Target, a luciferase-like domain-containing protein from Mycolicibacterium smegmatis: MLDTARDRFAGAMPGMVTPEYTAIARERLGPDRLLVVGLYVVLDTDADAARETARVPLRFLMGMRSYVNSALRQGFSETDIETLSDDLVDRLVAWGSADDIAKQARQHREAGADHVYLSVLHNDTQPSGVAAARLLAPVLFG
Starting binder, a minibinder of 91 residues: MSELIRKVEELLKGGLKMSREERRKNLKEIVRLLNESGIEVENPDEDSPEPVIVSIPKGKFSSMEIFILKQFIGMMAALFLPGKVLIIDEV

The predicted pose of the binder on its target:
């Protein structure tokens, strides 16, 4: 049996949400419950490459009805979801420089997330592991 | 659902009600279980300023298992290491 998030944690782990939807989640949960947001990130300033990397987990998640429904509630069209449009990718995944990623993480914290963790995605050439941590750590808030 | 995921979930069940001593004990056990399963956890020390880095070997776990593991590892950091940055990597 899955945990009852409202009783133990702050309603789970909305992955693939915009900062605006983090704010909605905070409002629905109230001020006292733990809200943890997982942010998928790609360290690559080449937009086409970053988006292609981001689409891998998005394709998996959008195979689940709950994630499709969440995207619809966030204002994405069925076409955005079916095609994994650039707009959908850019708003749900933090890609770019370390500074770009840190800015989006900060937006989620300012929107009410108690903790934002970064899930690093990469292709064969994009930074990962220790290399990614070295780039991200200096610009992140805890 | 794998045995690792079940054990980690159990150690998280106390949530915000856990005492500081219980949190430290459960963090240590989760880190041990993750490392034993091939998921490397670096810098899980609450007193260190360095990021916690968790590396999940993609070939060992299904996409669904990785998705669930990331959520539980995120909750682990939020409950037990709230002042630290958590970075999860798939290798």
């Amino acid at each position: 049996m899955l945990d009852t998030a409202r009783d133990r944690f702050a309603g789970a782990m909305p992955g693939m949400v915009t900062p605006e939807y983090t704010a909605i989640a905070r409002e629905r949960l109230g001020p006292d419950r733990l809200l943890v947001v997982g942010l998928y990130v790609v360290l690559d300033t080449d937009a086409d490459a970053a988006r292609e990397t981001a689409r891998v987990p998005l394709r998996f998640l959008m195979g689940m009805r709950s994630y499709v429904n969440s995207a619809l509630r966030q204002g994405f069209s069925e076409t955005d979801i079916e095609t994994l449009s650039d707009d959908l990718v850019d708003r749900l995944v933090a890609w770019g420089s370390a500074d770009d990623i840190a800015k989006q993480a900060r937006q989620h914290r300012e929107a009410g997330a108690d903790h934002v963790y970064l899930s690093v995605l990469h292709n064969d050439t994009q930074p990962s592991g220790v290399a990614a941590a070295r780039l991200l750590a200096p610009v992140l808030f805890g | 659902m794998s045995e690792l995921i079940r054990k980690v979930e159990e150690l998280l069940k106390g949530g915000l009600k856990m005492s500081r001593e219980e949190r430290r004990k459960n963090l240590k056990e989760i880190v041990r279980l993750l490392n034993e399963s091939g998921i490397e956890v670096e810098n899980p020390d609450e007193d260190s300023p360095e990021p916690v880095i968790v590396s999940i070997p993609k070939g060992k776990f299904s996409s669904m298992e990785i998705f669930i593991l990331k959520q539980f590892i995120g909750m682990m950091a939020a409950l037990f290491l709230p002042g630290k940055v958590l970075i999860i990597d798939e290798v």

Look first at the site. The target offers a largely greasy surface: Phe9, Phe60, Leu61, Ala133, Leu136 and Leu140 from its helices, Val36 and the stretch from His115 to Val120 from its strands, and Met13, Leu34 and Met64 from its loops. Polar groups sit among them, including Arg8, Ser119, His122 and Ser128.

The binder meets this surface mainly with its third helix and third strand. On the helix, Met75 reaches Phe9, Met13, Leu34 and Val36, while Lys70 hydrogen-bonds to Ser119. On the strand, residues 86 and 88 pair backbone to backbone with the target's Leu118 and Val120. Every effect discussed here is read from a structure prediction model's scoring of the interface; the structures are computed too, and nothing has been measured.

Begin on the binder's third strand. Leu86 rests its side chain on the target's Tyr117, while its backbone bonds to Leu118. In a hypothetical where the template acquires p.Leu86Ala, which direction would binding move?

Result: Upward, most likely; the predicted gain is plain, and this mutant becomes the template. Ala86 keeps the backbone bond but gives up Tyr117. Elsewhere, Phe67 now touches Met64 and Asp89 touches Val120. Perhaps the smaller side chain lets neighbouring residues settle better.

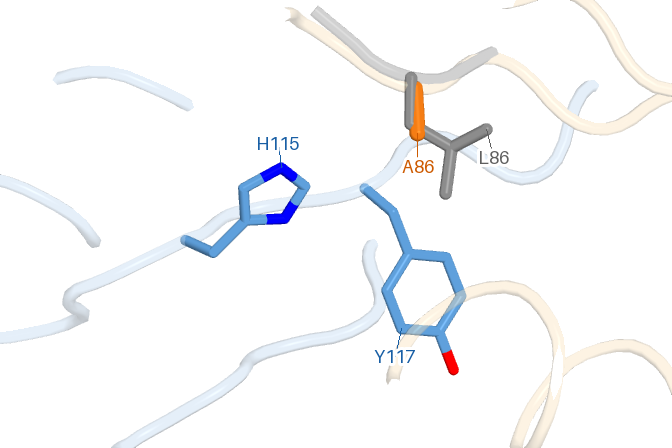
Close-up of p.Leu86Ala, with the old side chain gray, the new one orange, and the target's His115 and Tyr117 blue. Throughout, dashed lines are the polar contacts of just the one model drawn; the discussion ignores those that don't recur across predictions.

Now the third helix, where Leu79 lies against the target's Leu34. Does the p.Leu79Phe mutant hold on to the target more tightly?

Result: Seemingly not; its predicted grip stays similar, and the template is unchanged. Phe79 keeps Leu34 and adds Phe9. Both side chains are large and greasy, which probably explains why either is accepted, though the extra contact brings no visible gain.

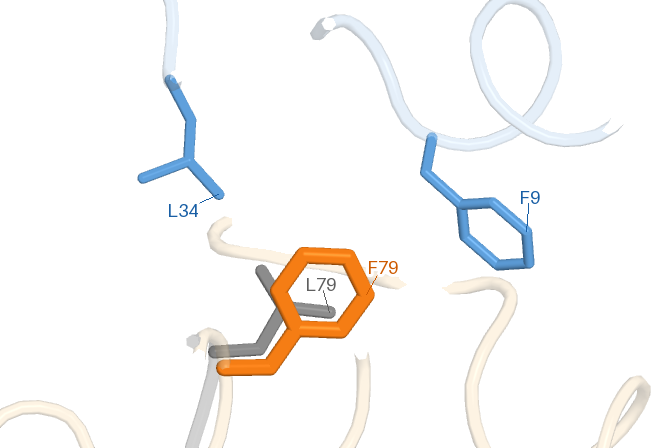
Close-up of p.Leu79Phe with the target's Phe9 and Leu34.

Lys58 sits in a binder loop and only grazes the target's His122. With p.Lys58Leu, is binding to the target tightened or loosened?

Result: Loosened, by the look of it; the prediction is plainly worse, and the template stays. Leu58 has no lasting contact with the target, and Asp89 loses its touch on Val120. The swap removes a positive charge, but such small contact changes don't really explain the drop.

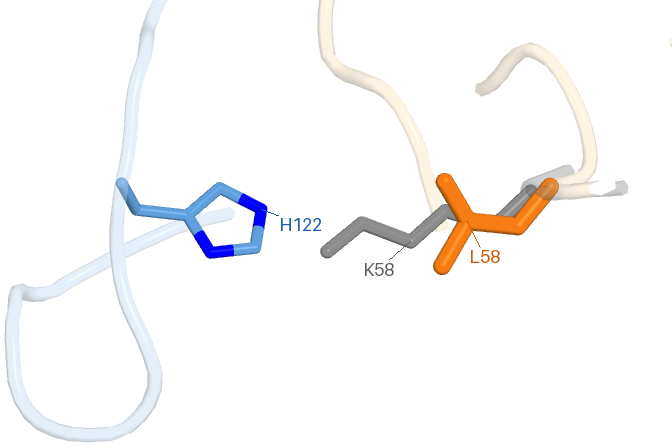
Close-up of p.Lys58Leu with the target's His122.

Back on the third helix, Gln71 of the current template lies against the target's Leu2. What would you expect p.Gln71Met to do to the strength of binding, if anything?

Result: Probably weaken it; the predicted loss is plain, so Gln71 remains. Met71 leaves Leu2 and makes only a slight contact with Tyr117. Methionine is greasier, but here it seems to find less to hold.

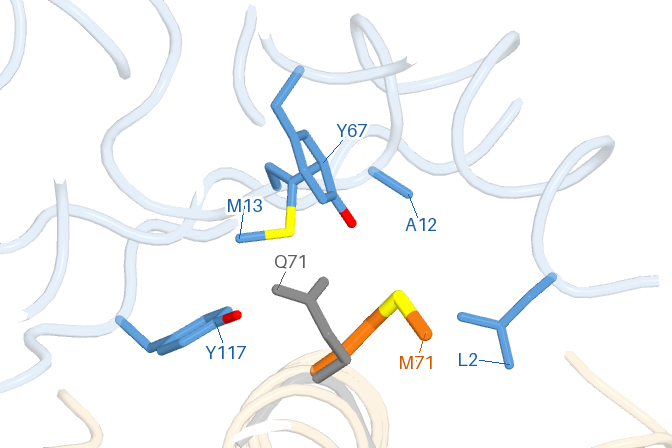
Close-up of p.Gln71Met with the target's Leu2, Ala12, Met13, Tyr67 and Tyr117.

Pro82 is in the loop before the third strand, in slight contact with the target's His115. In a hypothetical where the template acquires p.Pro82Tyr, which direction would binding move?

Result: Downward, most likely, and by a large predicted margin; the template stays. Tyr82 finds no stable partner on the target. Phe67 loses Met64 and Ala78 loses Val36, although Gln71 gains Met13. The much bulkier side chain may disturb the neighbouring helix.

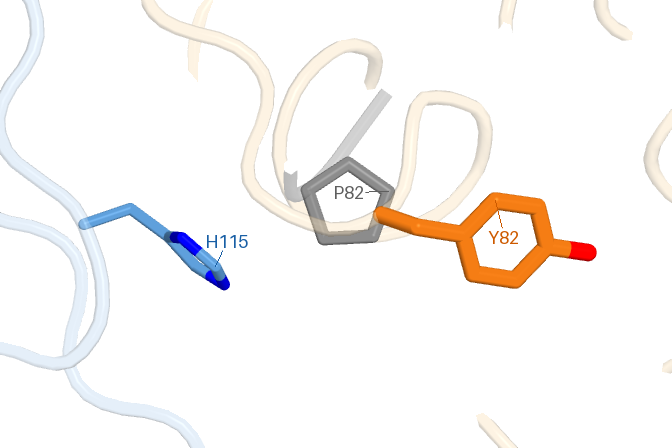
Close-up of p.Pro82Tyr with the target's His115.

Return to Leu79 and its contact with the target's Leu34. Does the p.Leu79Ser mutant hold on to the target more tightly?

Result: Seemingly not; its grip loosens, with a large predicted loss, and Leu79 is kept. Ser79 manages only a light touch on Leu34. A small, polar side chain is probably a poor filler for a greasy spot that accepts leucine or phenylalanine.

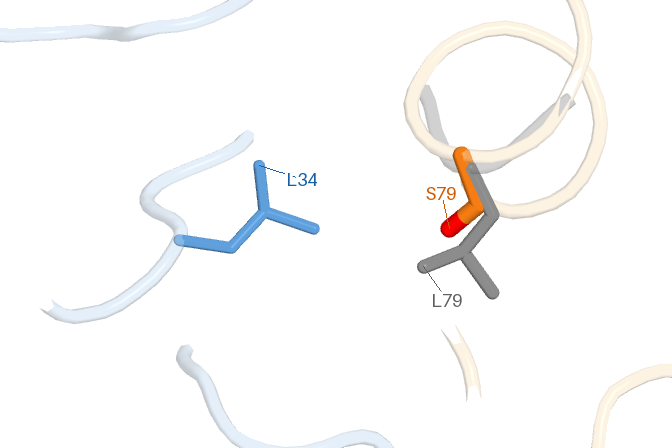
Close-up of p.Leu79Ser with the target's Leu34.

At Glu90, on the third strand, the backbone rather than the side chain hydrogen-bonds to the target's His122. With p.Glu90Gln, is binding tightened or loosened?

Result: Seemingly neither; the prediction is about level, and the template stands. Gln90 makes the same backbone bond. The swap removes a negative charge from a side chain that has no listed role at the interface, so a flat result is unsurprising.

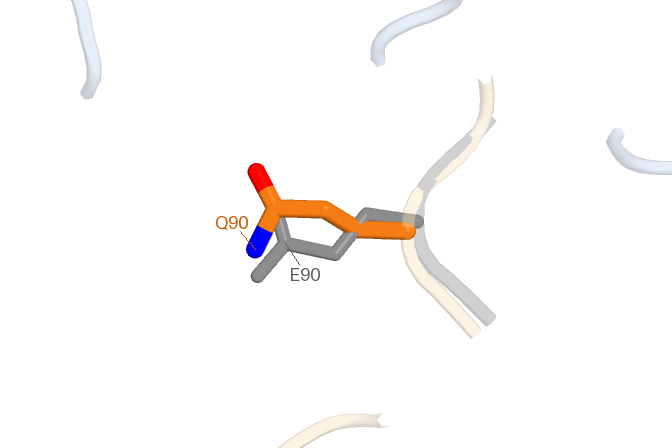
Close-up of p.Glu90Gln, with no target residue close enough to be drawn.

Leu16, in a binder loop, also leans on the target's Leu34. What would you expect p.Leu16Ser to do to the strength of binding?

Result: Probably nothing; the predicted change is negligible, and Leu16 stays in the template. Ser16 keeps only a faint contact with Leu34. That greasy contact seems dispensable here, perhaps because other binder residues also cover Leu34.

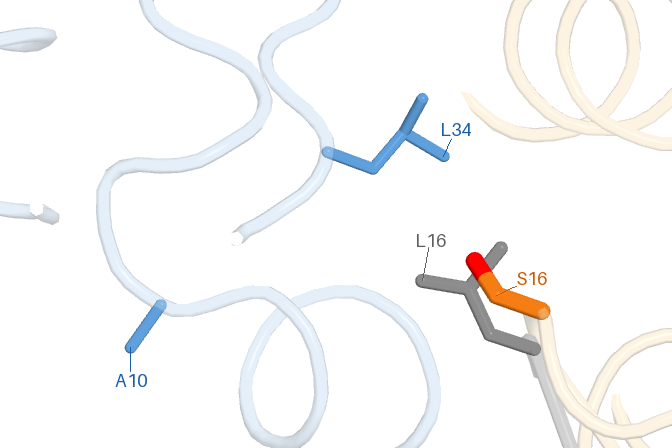
Close-up of p.Leu16Ser with the target's Ala10 and Leu34.

Phe67, on the third helix, touches five target residues: Leu2, Phe60, Leu61, Met64 and Tyr67. In a hypothetical where the template acquires p.Phe67Leu, which direction would binding move?

Result: Upward, most likely; the predicted gain is plain, and the template now carries p.Phe67Leu alongside p.Leu86Ala. Leu67 keeps Leu61, Met64 and Tyr67 but drops the other two. Nearby, the binder's Gln71 gains a hydrogen bond to the target's Tyr67, and Asp89 gains one to His122. A smaller greasy side chain may fit while leaving room for the polar neighbour.

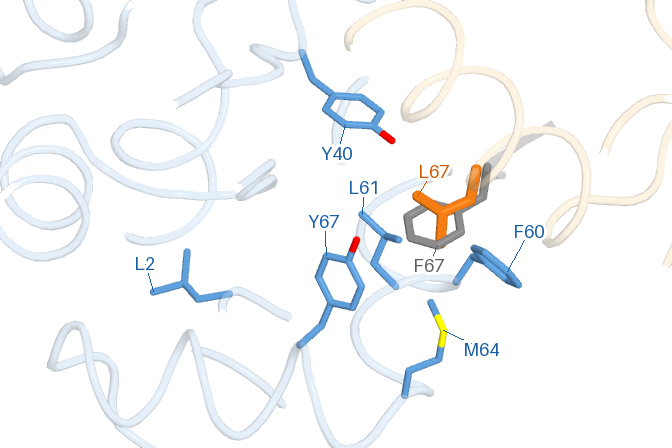
Close-up of p.Phe67Leu with the target's Leu2, Tyr40, Phe60, Leu61, Met64 and Tyr67.

Met1 begins the binder chain and has no stable contact with the target. Does the p.Met1Pro mutant hold on more tightly?

Result: Seemingly not; its predicted grip stays similar, and the template is unchanged. Pro1 also stays clear of the target. The bond from Asp89 to His122 disappears in this model, without a visible penalty. A residue away from the interface probably has little direct influence.

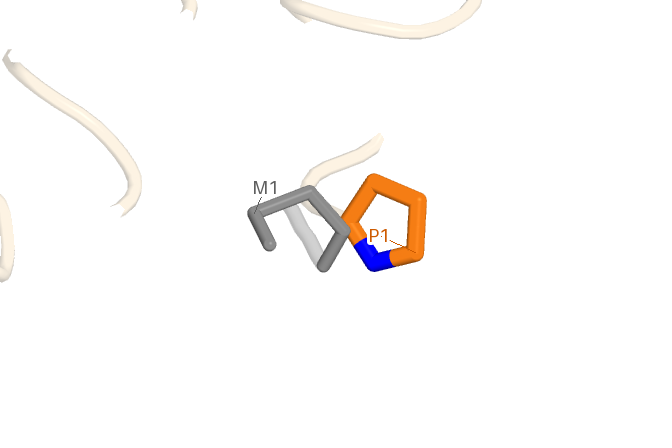
Close-up of p.Met1Pro, with no target residue close enough to be drawn.

Val85 opens the third strand's contact with the target, touching Leu140 and Phe141. With p.Val85Gln, is binding tightened or loosened?

Result: Seemingly neither; the prediction is about level, and Val85 remains. Gln85 retains Leu140, loses Phe141, touches Leu118, and uses its side chain to hydrogen-bond to the backbone of Val116. The new polar bond may offset the lost greasy contact.

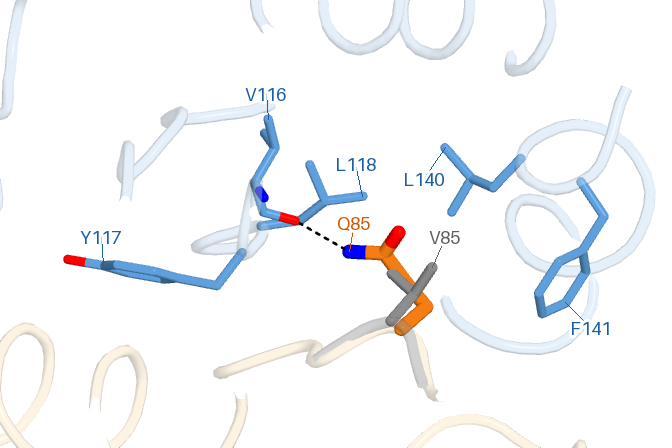
Close-up of p.Val85Gln with the target's Val116, Tyr117, Leu118, Leu140 and Phe141.

Asp89, further along that strand, touches the target's Val120, Ser128 and Gly129. It also hydrogen-bonds to His122 and to the backbone of Gly129. What would you expect p.Asp89Phe to do to the strength of binding?

Result: Probably nothing; the predicted effect is flat, and the template stays. Phe89 adds Ala132 and Ala133 but loses both hydrogen bonds. Elsewhere, Ala77 gains His115, while Gln71 loses its bond to Tyr67, Ile87 loses Ala133 and Glu90 loses its backbone bond. Greasy gains and polar losses may roughly cancel.

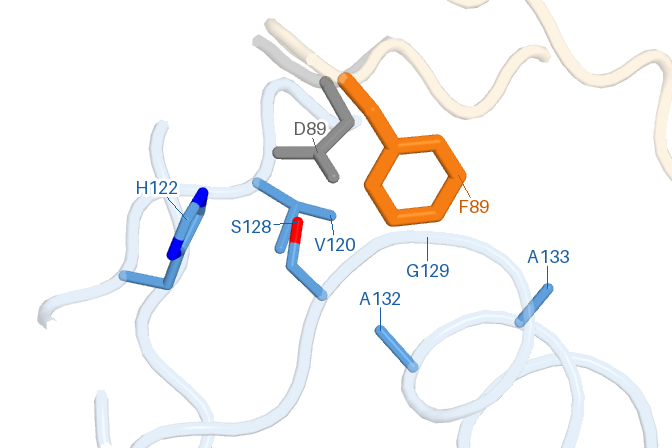
Close-up of p.Asp89Phe with the target's Val120, His122, Ser128, Gly129, Ala132 and Ala133.

Glu42, on the binder's first strand, just reaches the target's Val130. In a hypothetical where the template acquires p.Glu42Arg, which direction would binding move?

Result: Probably nowhere; the prediction stays flat, and Glu42 is kept. Arg42 lies more fully against Val130, but Phe72 loses Phe9. Reversing the charge appears to matter little at this spot.

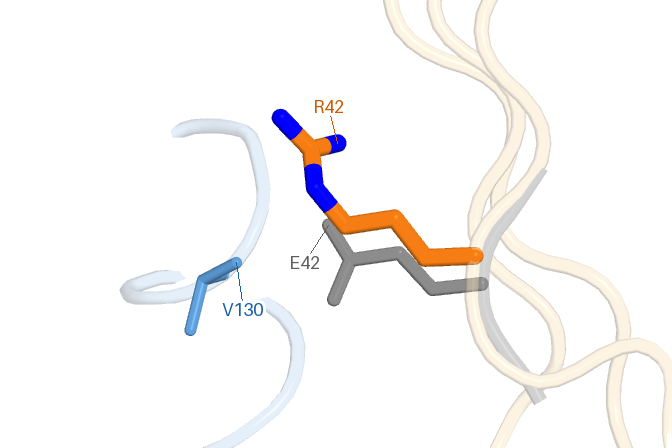
Close-up of p.Glu42Arg with the target's Val130.

Gly74, on the third helix, has no side chain and skims the target's Val36 and Tyr117. Does the p.Gly74Asn mutant hold on to the target more tightly?

Result: Seemingly not; its grip loosens, with a large predicted loss, so the glycine stays. Asn74 rests against Tyr117, yet Leu79 loses Leu34. The added bulk probably crowds a close approach between helix and target.

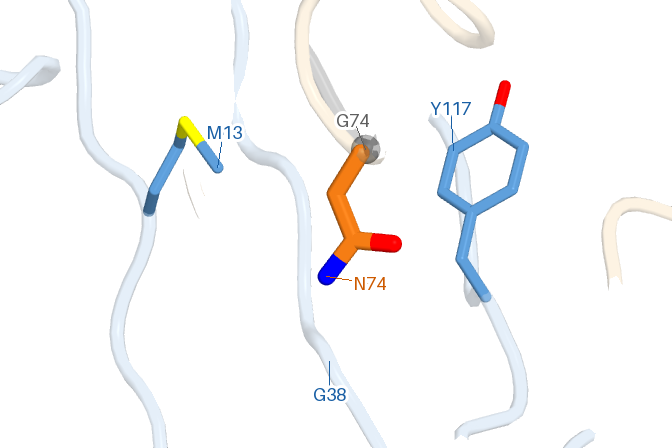
Close-up of p.Gly74Asn with the target's Met13, Gly38 and Tyr117.

Consider Glu90 again, with its backbone bond to the target's His122. With p.Glu90Ala, is binding tightened or loosened?

Result: Seemingly neither; the prediction is about level, and the template is unchanged. Ala90 keeps only a slight contact with His122, without the backbone bond. As with glutamine, losing the acidic side chain has no clear cost, so it is probably not essential.

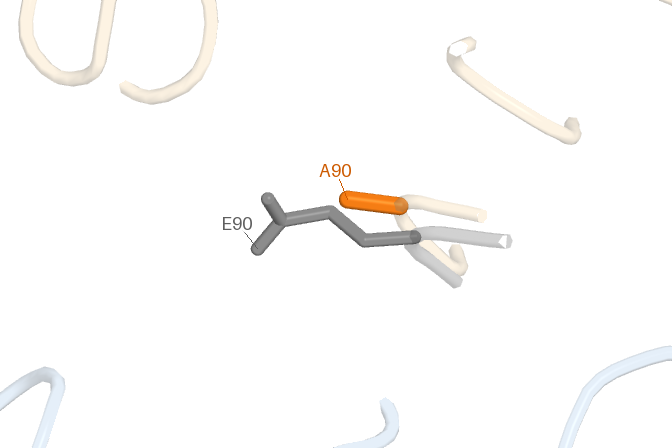
Close-up of p.Glu90Ala, with no target residue close enough to be drawn.

Val85 still touches the target's Leu140 and Phe141. What would you expect p.Val85Ile to do to the strength of binding?

Result: Probably nothing; the predicted change is negligible, and valine stays. Ile85 touches the same two residues. It is only slightly larger and just as greasy, so similar behaviour is reasonable.

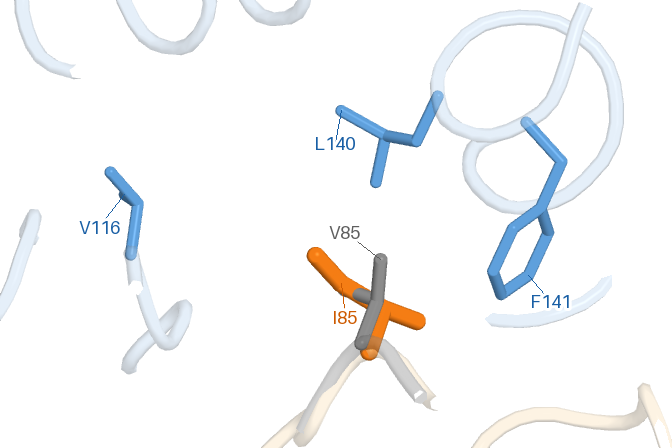
Close-up of p.Val85Ile with the target's Val116, Leu140 and Phe141.

Ile87, on the third strand, presses against the target's Ala133. In a hypothetical where the template acquires p.Ile87Lys, which direction would binding move?

Result: Downward, most likely, with a large predicted loss; Ile87 is retained. The model cannot place this mutant reliably against the target, so its new contacts can't be read. A charged side chain is probably unwelcome where a greasy one was buried against alanine.

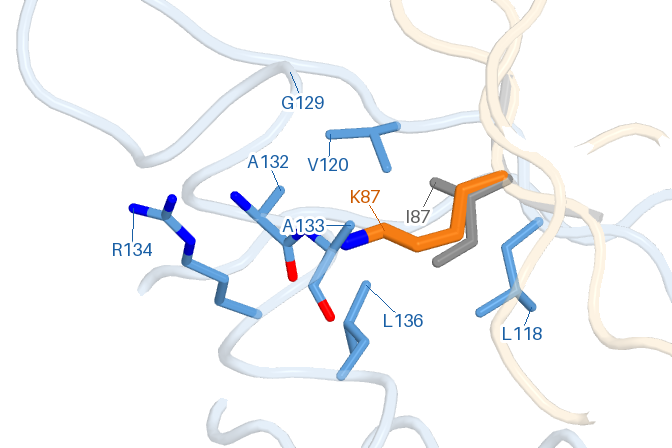
Close-up of p.Ile87Lys, laid onto the earlier design's pose, with the target's Leu118, Val120, Gly129, Ala132, Ala133, Arg134 and Leu136.

Asp89 still has its contacts with Val120, Ser128 and Gly129 and its bonds to His122 and the Gly129 backbone. Does the p.Asp89Ser mutant hold on to the target more tightly?

Result: Seemingly yes; the predicted gain is plain, and this swap joins the template. Ser89 keeps Ser128 and the side-chain bond to the Gly129 backbone, but gives up the rest. A small, uncharged side chain that preserves this bond may suit the spot better than aspartate.

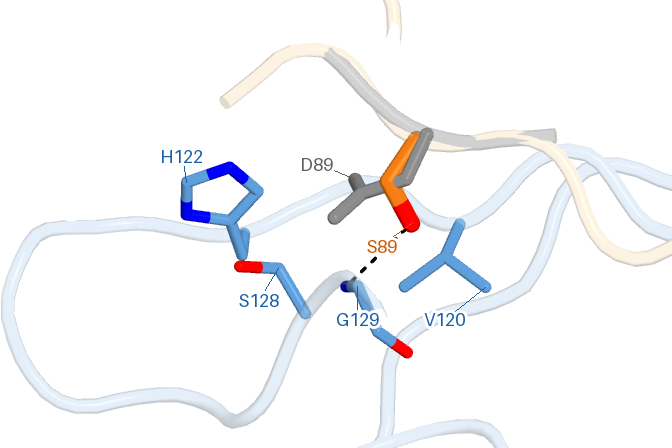
Close-up of p.Asp89Ser with the target's Val120, His122, Ser128 and Gly129.

The best design therefore combines p.Leu86Ala, p.Phe67Leu and p.Asp89Ser, and is predicted to bind far better than the start: MSELIRKVEELLKGGLKMSREERRKNLKEIVRLLNESGIEVENPDEDSPEPVIVSIPKGKFSSMEILILKQFIGMMAALFLPGKVAIISEV

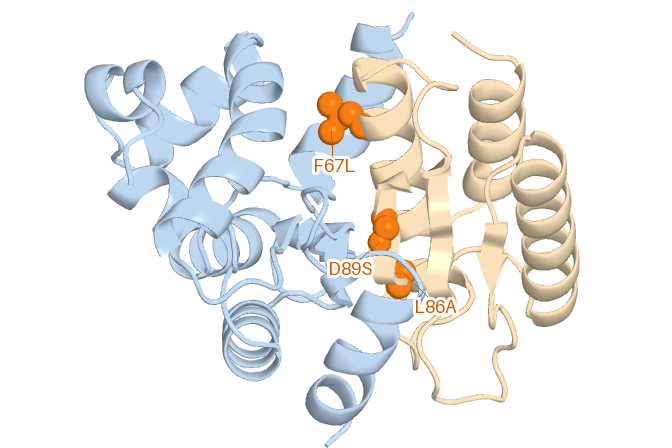
The whole final complex, with the target pale blue, the binder pale orange, and the side chains that differ from the start shown as orange spheres.

So what does this target want from a binder? The predictions favor a greasy third helix set close to the surface. Position 79 needs a large greasy side chain: leucine and phenylalanine score alike, while serine fails badly. Position 67 favors leucine over phenylalanine. Glycine at 74 should stay, since asparagine costs a great deal, and glutamine at 71 is preferred to methionine. Met75 makes broad greasy contacts, but no swap tests it.

On the third strand, the backbone pairing with Leu118 and Val120 runs through positions 86 and 88. Alanine is favored over leucine at 86, and isoleucine over lysine at 87. Serine is favored at 89, where aspartate and phenylalanine score alike. Positions 85 and 90 are more forgiving of the changes tried.

Avoid putting a charge at 87, tyrosine in place of Pro82, or leucine in place of Lys58, though the contacts leave that last penalty largely unexplained. Above all, don't simply count contacts: each favored swap gives up some of the old residue's own contacts, and several swaps that add contacts gain nothing in the predictions.